How can a small protein hold on to a surface that is partly polar backbone and partly oily side chains? The site in question, on a Nudix hydrolase domain-containing protein from Burkholderiaceae, offered a strand beside a largely hydrophobic helical patch, and the candidate was a 65-residue minibinder. Nothing was measured at the bench, so every structure and outcome here is a computer prediction.

Target sequence: MEVVLAENTIVQIKNKVLVYVTWRDRLLTFTQPKFPEAGRQVVAGTMNHGEVPIAAALRELRELRELREESGISDAQVVRVLGDYFCSMKKFGRSEIQHRHVVHVMVSDAIAMKAHRTHFEVDSSPGGEPIEFRFQWFLLFGEVFTLIGGHDFFLPMLKHFMREHQHARLNRTET

Starting binder: MKVKYKFDGWTVEIEELSKTEKGIHYRVLLFNNKKNPDIPEASFEIEFKTLEELIKFVNDMIESQ

Predicted structure:
Amino acid sequence: MEVVLAENTIVQIKNKVLVYVTWRDRLLTFTQPKFPEAGRQVVAGTMNHGEVPIAAALRELRELRELREESGISDAQVVRVLGDYFCSMKKFGRSEIQHRHVVHVMVSDAIAMKAHRTHFEVDSSPGGEPIEFRFQWFLLFGEVFTLIGGHDFFLPMLKHFMREHQHARLNRTET
Amino acid sequence: MKVKYKFDGWTVEIEELSKTEKGIHYRVLLFNNKKNPDIPEASFEIEFKTLEELIKFVNDMIESQ
């Protein structure tokens, strides 16, 4: 962890991956019913030392898949790295700056049909309680939803690339 | 080619990386002038047919922030 001094305060920079998981024209999001103040988020995780964004994205999705009783993420396909940005966690009471790398991944219909199911991430600590995650797909076009903590920073990029794909498909049909 | 401009409290730096028959591949850096104008706050790459289309996209993205 690289430490950055700002105004005589030690500030930690954490490398994080955010994964925009899409199915057709929908984005995978989640909430935590027991912690509603955590808000609606996209799949995210801390990057391992030396781990590149694509590897971190696939690892985070693999870990999610392994906690579900039915596997379907074998069809997950990395589309592209959308970009990176810095996000201060000061408004959440943390002296941390996150360097977030945003990766777009597409998944199959089989995975998407499971998105409404409750998914638990079990705490690895002895005696830890399961944490409930509630996944939900939202339409990227026409549906209103809000992501917490700047998770929406690259949604304009995602929407641009998804509209471009739609236009390319229509143009192939016309020619 | 590099283009640099200011919009809505941000400085935008655009660099043309390559050109194909489908469009131009750009790198974009965004600097938040209210925080630290010397370090890019965000970085991404994107393709557009013209620079004018890219500038509109970037400005719309900034306004959505």
């Amino acid at each position: 962890m690289e430490v950055v001094l700002a105004e005589n305060t030690i500030v930690q920079i954490k490398n994080k991956v955010l994964v925009y998981v899409t199915w057709r024209d929908r984005l995978l999001t989640f909430t935590q019913p027991k912690f509603p103040e955590a808000g609606r988020q996209v799949v995210a995780g801390t990057m391992n030392h030396g781990e590149v964004p694509i590897a971190a994205a696939l690892r985070e999705l693999r870990e999610l898949r392994e906690l579900r009783e039915e596997s379907g993420i074998s069809d997950a396909q990395v589309v592209r790295v959308l970009g990176d940005y810095f996000c201060s966690m000061k408004k959440f009471g943390r002296s941390e700056i996150q360097h977030r790398h945003v990766v777009h991944v597409m998944v199959s219909d089989a995975i998407a049909m499971k998105a409404h199911r409750t998914h638990f991430e079990v705490d690895s600590s002895p005696g830890g309680e399961p944490i409930e995650f509630r996944f939900q797909w939202f339409l990227l076009f026409g549906e209103v939803f809000t992501l917490i903590g700047g998770h929406d920073f690259f949604l304009p990029m995602l929407k641009h690339f998804m509209r471009e794909h739609q236009h390319a498909r229509l143009n192939r049909t016309e020619t | 080619m590099k283009v640099k401009y200011k919009f809505d409290g941000w400085t935008v730096e655009i660099e043309e990386l390559s050109k194909t028959e489908k469009g131009i591949h750009y790198r974009v850096l965004l600097f938040n002038n209210k925080k630290n104008p010397d370090i890019p706050e965000a970085s991404f790459e994107i393709e557009f047919k013209t620079l004018e289309e890219l500038i509109k996209f970037v400005n719309d993205m900034i306004e959505s922030q």

The target's strand ran from L82 to F86, and its helical patch comprised F153, F154, P156, M157, H160 and F161. The binder met them with its fourth strand and its helix. Each variant was built on the best design so far, the incumbent, and compared with it.

## Variant 1: E41V, A42N, I46M

Binder E41 made a backbone hydrogen bond with target F86, A42 lay against Y85 and F153, and I46 against M157, H160 and F161. With all three mutated, predicted binding was far weaker. No reliable placement of the binder emerged, leaving no contacts to explain the loss.

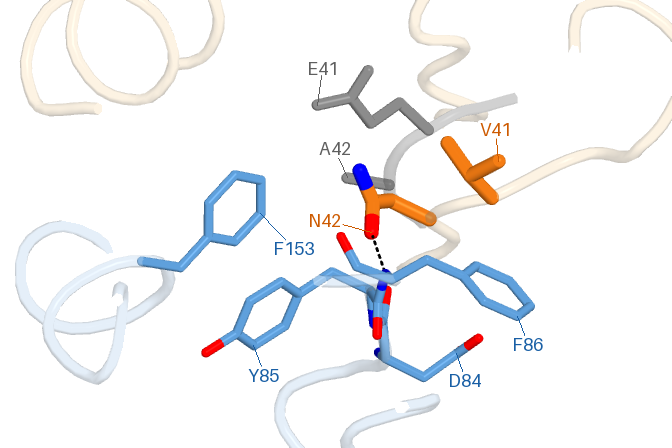
A42N and E41V near target D84, Y85, F86 and F153, with old side chains gray, new ones orange and target residues blue. The close-ups each come from a single predicted structure, whose polar contacts are dashed; the text follows the consensus of the predictions, so the two can differ.

## Variant 2: P40A, E41R, M61E

Beside the binder's E41, loop residue P40 grazed target F86, while helix residue M61 rested on F153, F154 and P156. This variant was predicted to bind far worse. R41 added a hydrogen bond to F86's backbone, but E61 kept only P156, and binder Q65 lost F153. A charge among aromatic rings was the likely problem.

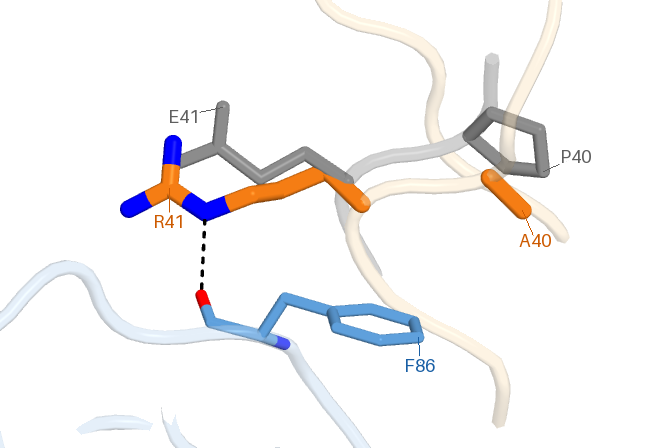
E41R and P40A beside target F86.

## Variant 3: F44H

F44, midway along the binder's strand, nestled against target F154 and M157. Histidine there was computed to be unfavorable. It reached the same two partners, so the cost probably came from putting a smaller, more polar ring in oily surroundings.

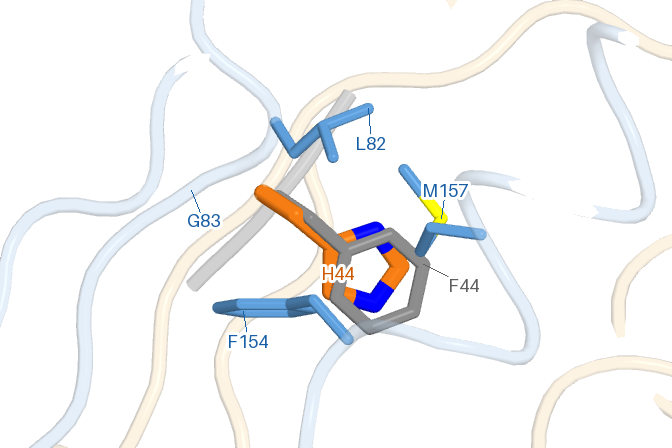
F44H with target L82, G83, F154 and M157.

## Variant 4: D60E

D60, on the binder's helix, had no lasting contact with the target. Predicted binding was essentially unchanged, and the incumbent stayed. Glutamate kept the charge and found no partner either.

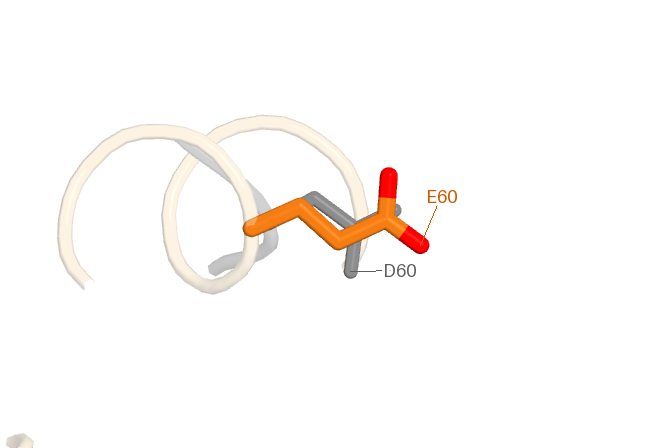
D60E, with no target residue near enough to draw.

## Variant 5: A42G, S43R, F48L

In the binder's strand, A42 touched target Y85 and F153, S43 paired its backbone with D84, and F48 leaned on H160. Together, these mutations were computed to be strongly unfavorable. R43 gained a salt bridge to D84, but G42 and L48 only skimmed the target. The new charge pair apparently could not repay the lost packing.

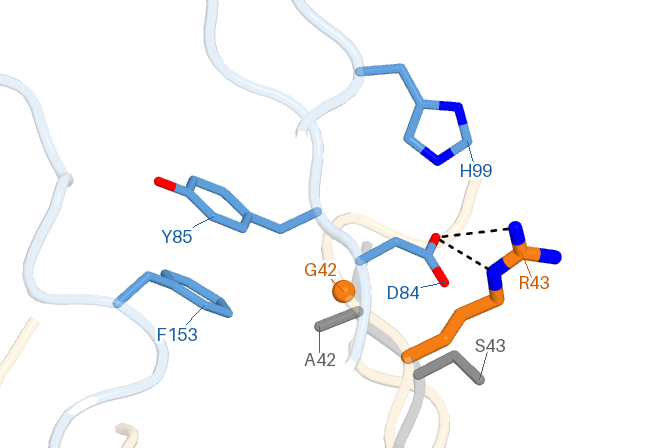
S43R and A42G near target D84, Y85, H99 and F153.

## Variant 6: F48L

Here the binder's F48, the ring against target H160, was mutated alone. Predicted binding was weaker. Leucine scarcely reached the histidine, suggesting that hydrophobicity was insufficient without the reach and flat face of a ring.

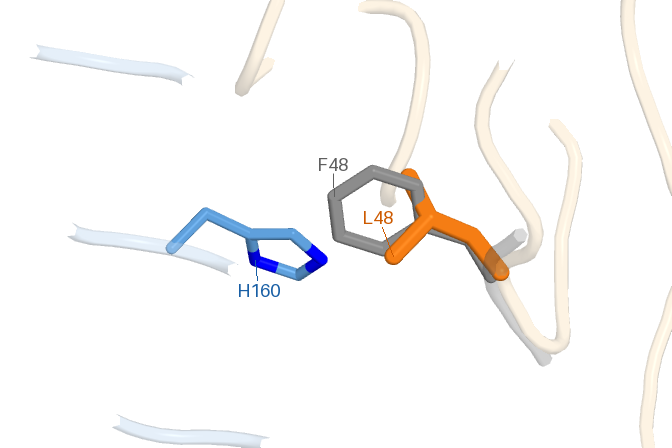
F48L beside target H160.

## Variant 7: E41D, F48L, F57E

The binder's E41 paired with target F86, F48 met H160, and helix residue F57 covered P156, M157 and H160. The variant was predicted to bind much worse. E57 hydrogen-bonded to H160 but gave up the other two, and binder E53 came near the like-charged target E164. Lost hydrophobic cover plausibly added to the cost of F48L.

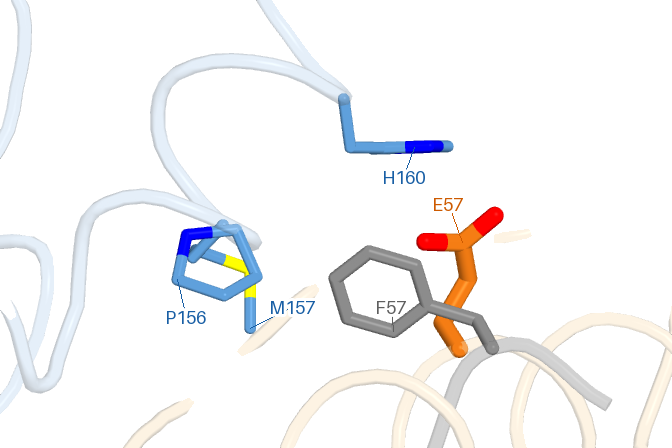
F57E with target P156, M157 and H160.

## Variant 8: A42H, E47H, M61V

Binder A42 sat against target Y85 and F153, E47 brushed H160, and M61 spanned F153, F154 and P156. Predicted binding came out far weaker. The complex was too uncertain to read, so crowding by histidine at position 42 remained only a guess.

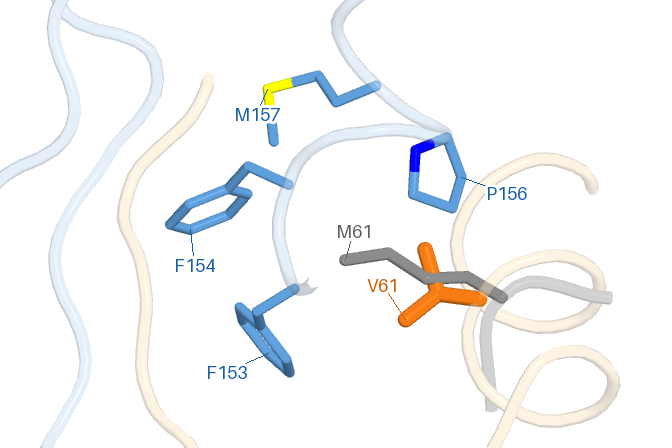
M61V with target F153, F154, P156 and M157.

## Variant 9: E45D, E47A, F48L

The binder's E45 lightly touched target L82, M157 and F161, and E47 grazed H160, where F48 rested. This combination was predicted to bind worse. All three replacements made only glancing contacts, and F48L, already unfavorable alone, could have accounted for the decline.

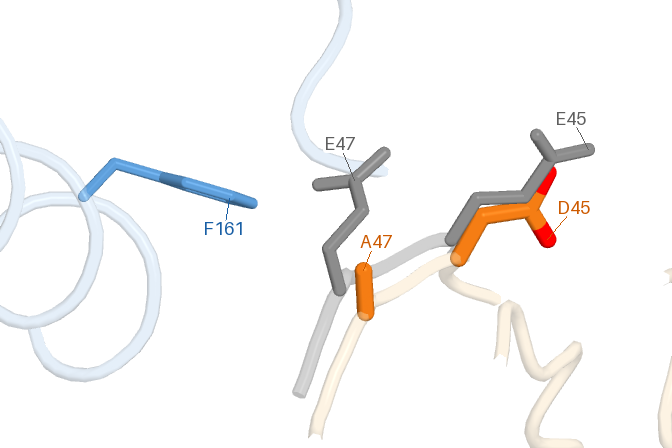
E45D and E47A near target F161.

## Variant 10: E41H

The binder's E41 had held target F86 through its backbone alone. With histidine, the design was predicted to bind better and became the incumbent. H41 preserved that pairing, added a hydrogen bond to F86's backbone and lay against F153. The likely advantage was a side chain that could serve both a polar group and an aromatic neighbor.

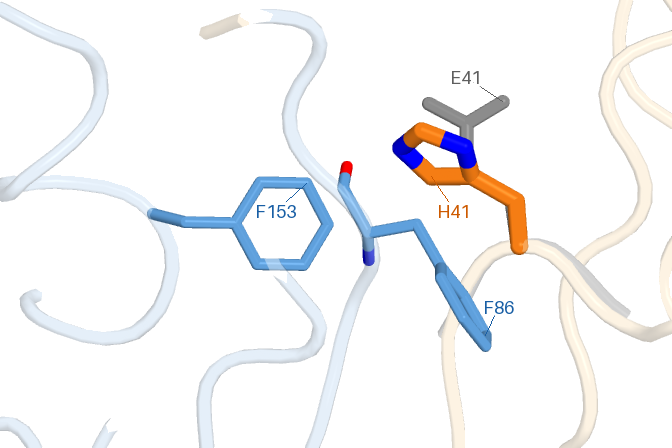
E41H with target F86 and F153.

## Variant 11: L30I, I39E, F48Y

On the H41 incumbent, L30 in the third strand just reached target F153, loop residue I39 had no regular partner, and F48 met H160. Predicted binding was much weaker. Y48 kept its contact and added a hydrogen bond to H160, while I30 and E39 stood clear of the target. These contacts did not explain so large a loss.

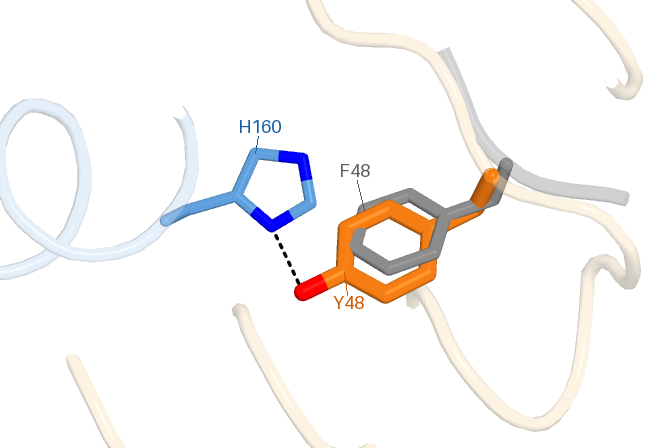
F48Y beside target H160.

## Variant 12: F44H, M61L, Q65S

Binder F44 touched target F154 and M157, M61 touched F153, F154 and P156, and the terminal Q65 lay against F153 and hydrogen-bonded to its backbone. The set was computed to be highly unfavorable. No trustworthy binding arrangement appeared, although F44H, costly alone, probably contributed.

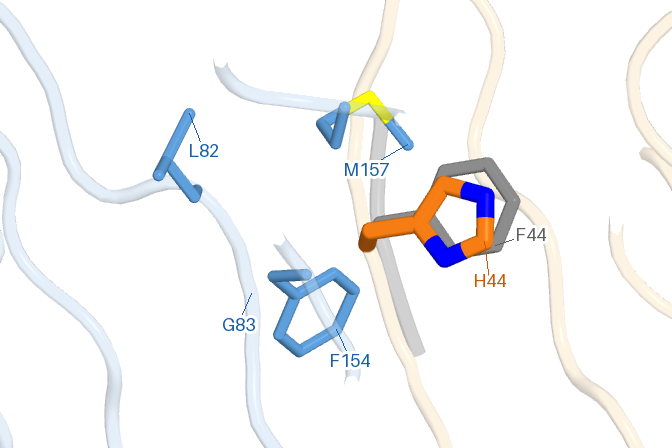
F44H near target L82, G83, F154 and M157.

## Variant 13: F44Y, E47L, F48H

Along the binder's strand, F44 contacted target F154 and M157, E47 skimmed H160 and E164, and F48 contacted H160. The variant was predicted to bind far worse. Both new rings kept their partners, and L47 gained a backbone hydrogen bond to H160. The contacts offered no explanation, though more polar rings may have been harder to bury.

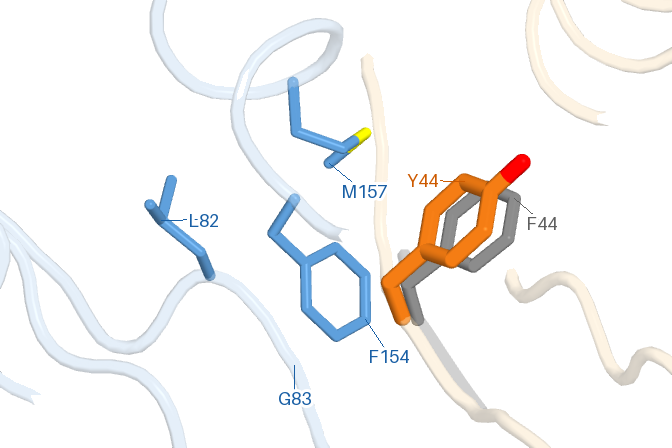
F44Y with target L82, G83, F154 and M157.

## Variant 14: H41L, E47D, M61F

Binder H41 engaged target F86 and F153, E47 grazed H160 and E164, and M61 covered F153, F154 and P156. Predicted binding was about the same, so the incumbent remained. F61 added M157, whereas L41 leaned on F86 without histidine's extra hydrogen bond or F153 contact, and D47 drew away. Gains and losses may have cancelled.

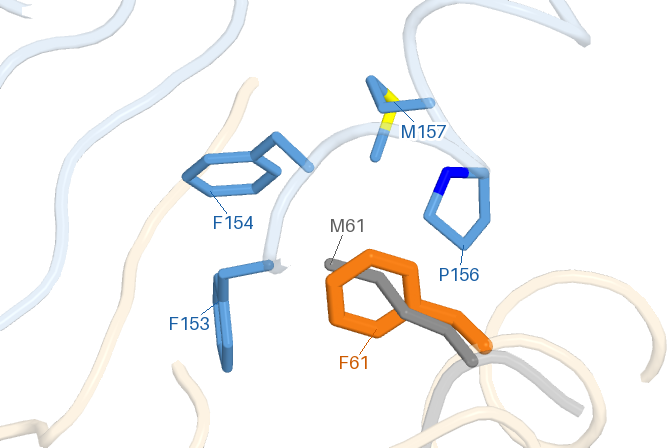
M61F with target F153, F154, P156 and M157.

## Variant 15: I46E, F48W, Q65M

The incumbent's I46 touched target M157 and H160, F48 touched H160, and Q65 held F153. These mutations were computed to be unfavorable. E46 formed a salt bridge with R80 and met F161, and W48 stayed on H160, but M65 lost the hydrogen bond to F153. Again, a salt bridge seemed unable to offset what was given up.

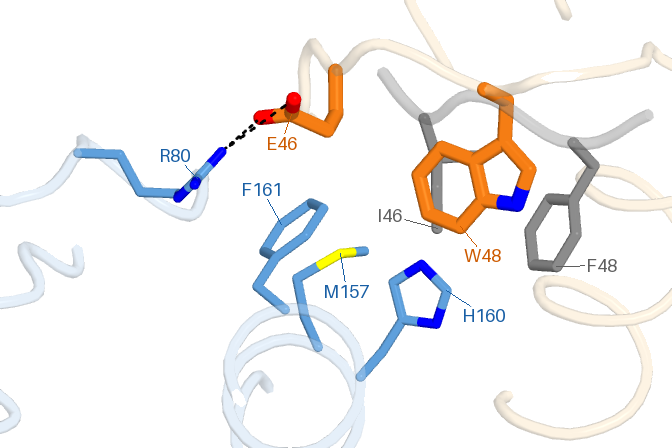
I46E and F48W near target R80, M157, H160 and F161.

## Variant 16: M61E

This variant mutated only the binder's M61, which lay across target F153, F154 and P156. Predicted binding was far weaker. Glutamate held none of them, and binder H41 and F57 lost F153 and H160, respectively. Burying a carboxylate without a partner is expensive, which probably unsettled the neighboring contacts too.

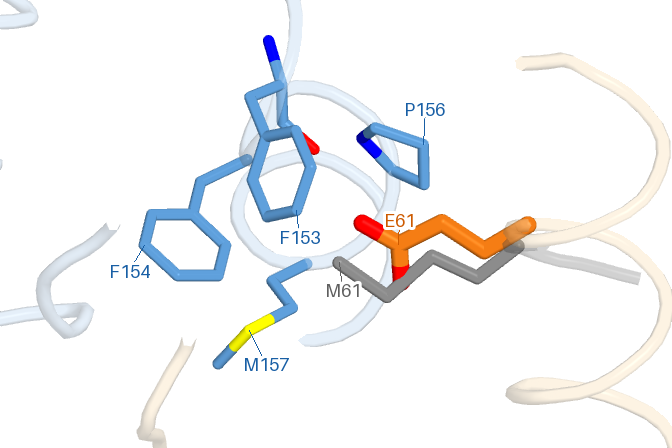
M61E with target F153, F154, P156 and M157.

## Variant 17: K35I, M61F, S64A

Binder loop residue K35 made no persistent contact, M61 covered target F153, F154 and P156, and S64 brushed P156. The variant was predicted to bind better, and all three mutations passed into the new incumbent. F61 extended to M157 and A64 settled against P156, while I35 stayed clear. Binder W10 gained F153 and S43 added a hydrogen bond to D84, though I46 lost M157 and F57 lost P156. Fuller hydrophobic cover was a plausible reason, but no mutation was tested alone.

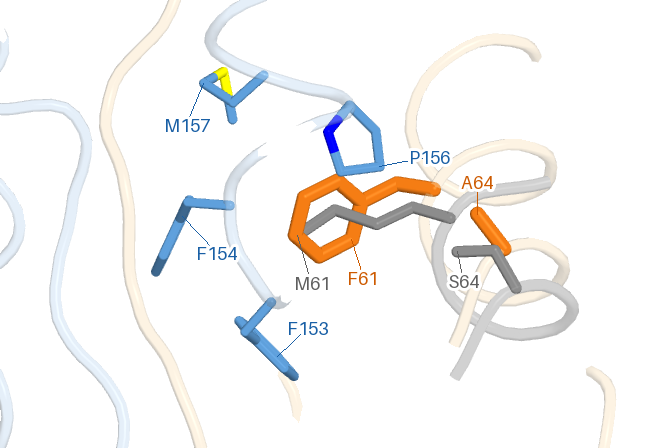
M61F and S64A with target F153, F154, P156 and M157.

## Variant 18: S43L, F44S, F61V

The new incumbent's S43 hydrogen-bonded to target D84, F44 met F154 and M157, and F61 spanned F153, F154, P156 and M157. Predicted binding was much weaker. L43 retained only backbone pairing, S44 bonded to L82's backbone but lost M157, and V61 kept just P156. Removing two large rings probably left the patch poorly covered.

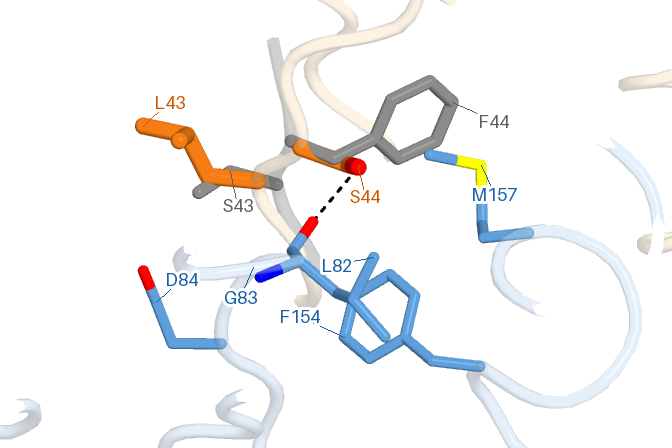
F44S and S43L near target L82, G83, D84, F154 and M157.

The best design overall was variant 17, carrying K35I, E41H, M61F and S64A. It was predicted to bind far better than the starting design, with a confidently modelled interface.

Final binder: MKVKYKFDGWTVEIEELSKTEKGIHYRVLLFNNKINPDIPHASFEIEFKTLEELIKFVNDFIEAQ

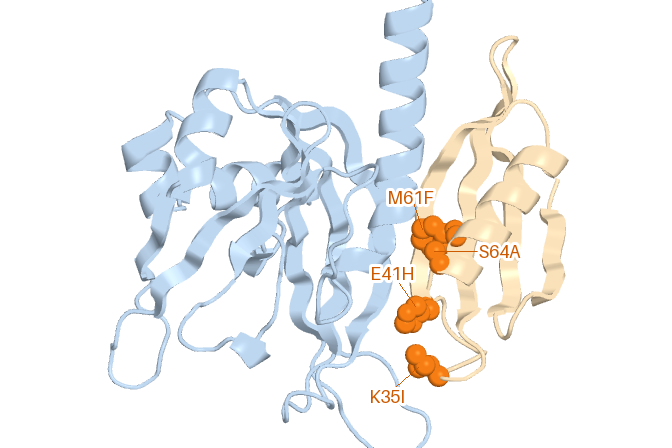
The final complex, with the target pale blue, the binder pale orange and side chains differing from the start as orange spheres.

So what did this target want? The predictions favored a paired strand with hydrophobic cover beside it. Binder positions 41 and 43 held the backbone of target F86 and D84, with histidine at 41 also reaching F153 and serine at 43 adding a hydrogen bond. Between them, a small alanine fitted against Y85 and F153.

Over the helical patch, the predictions favored phenylalanine at binder positions 44 and 48, and a large nonpolar side chain, methionine or phenylalanine, at 61. The best design completed that cover with W10, I46, F57, A64 and Q65, whose individual contributions were untested. The changes to avoid were a negative charge at 61, histidine at 44 and leucine at 48. More tentatively, the predictions argued against giving up hydrophobic packing to gain a salt bridge or hydrogen bond.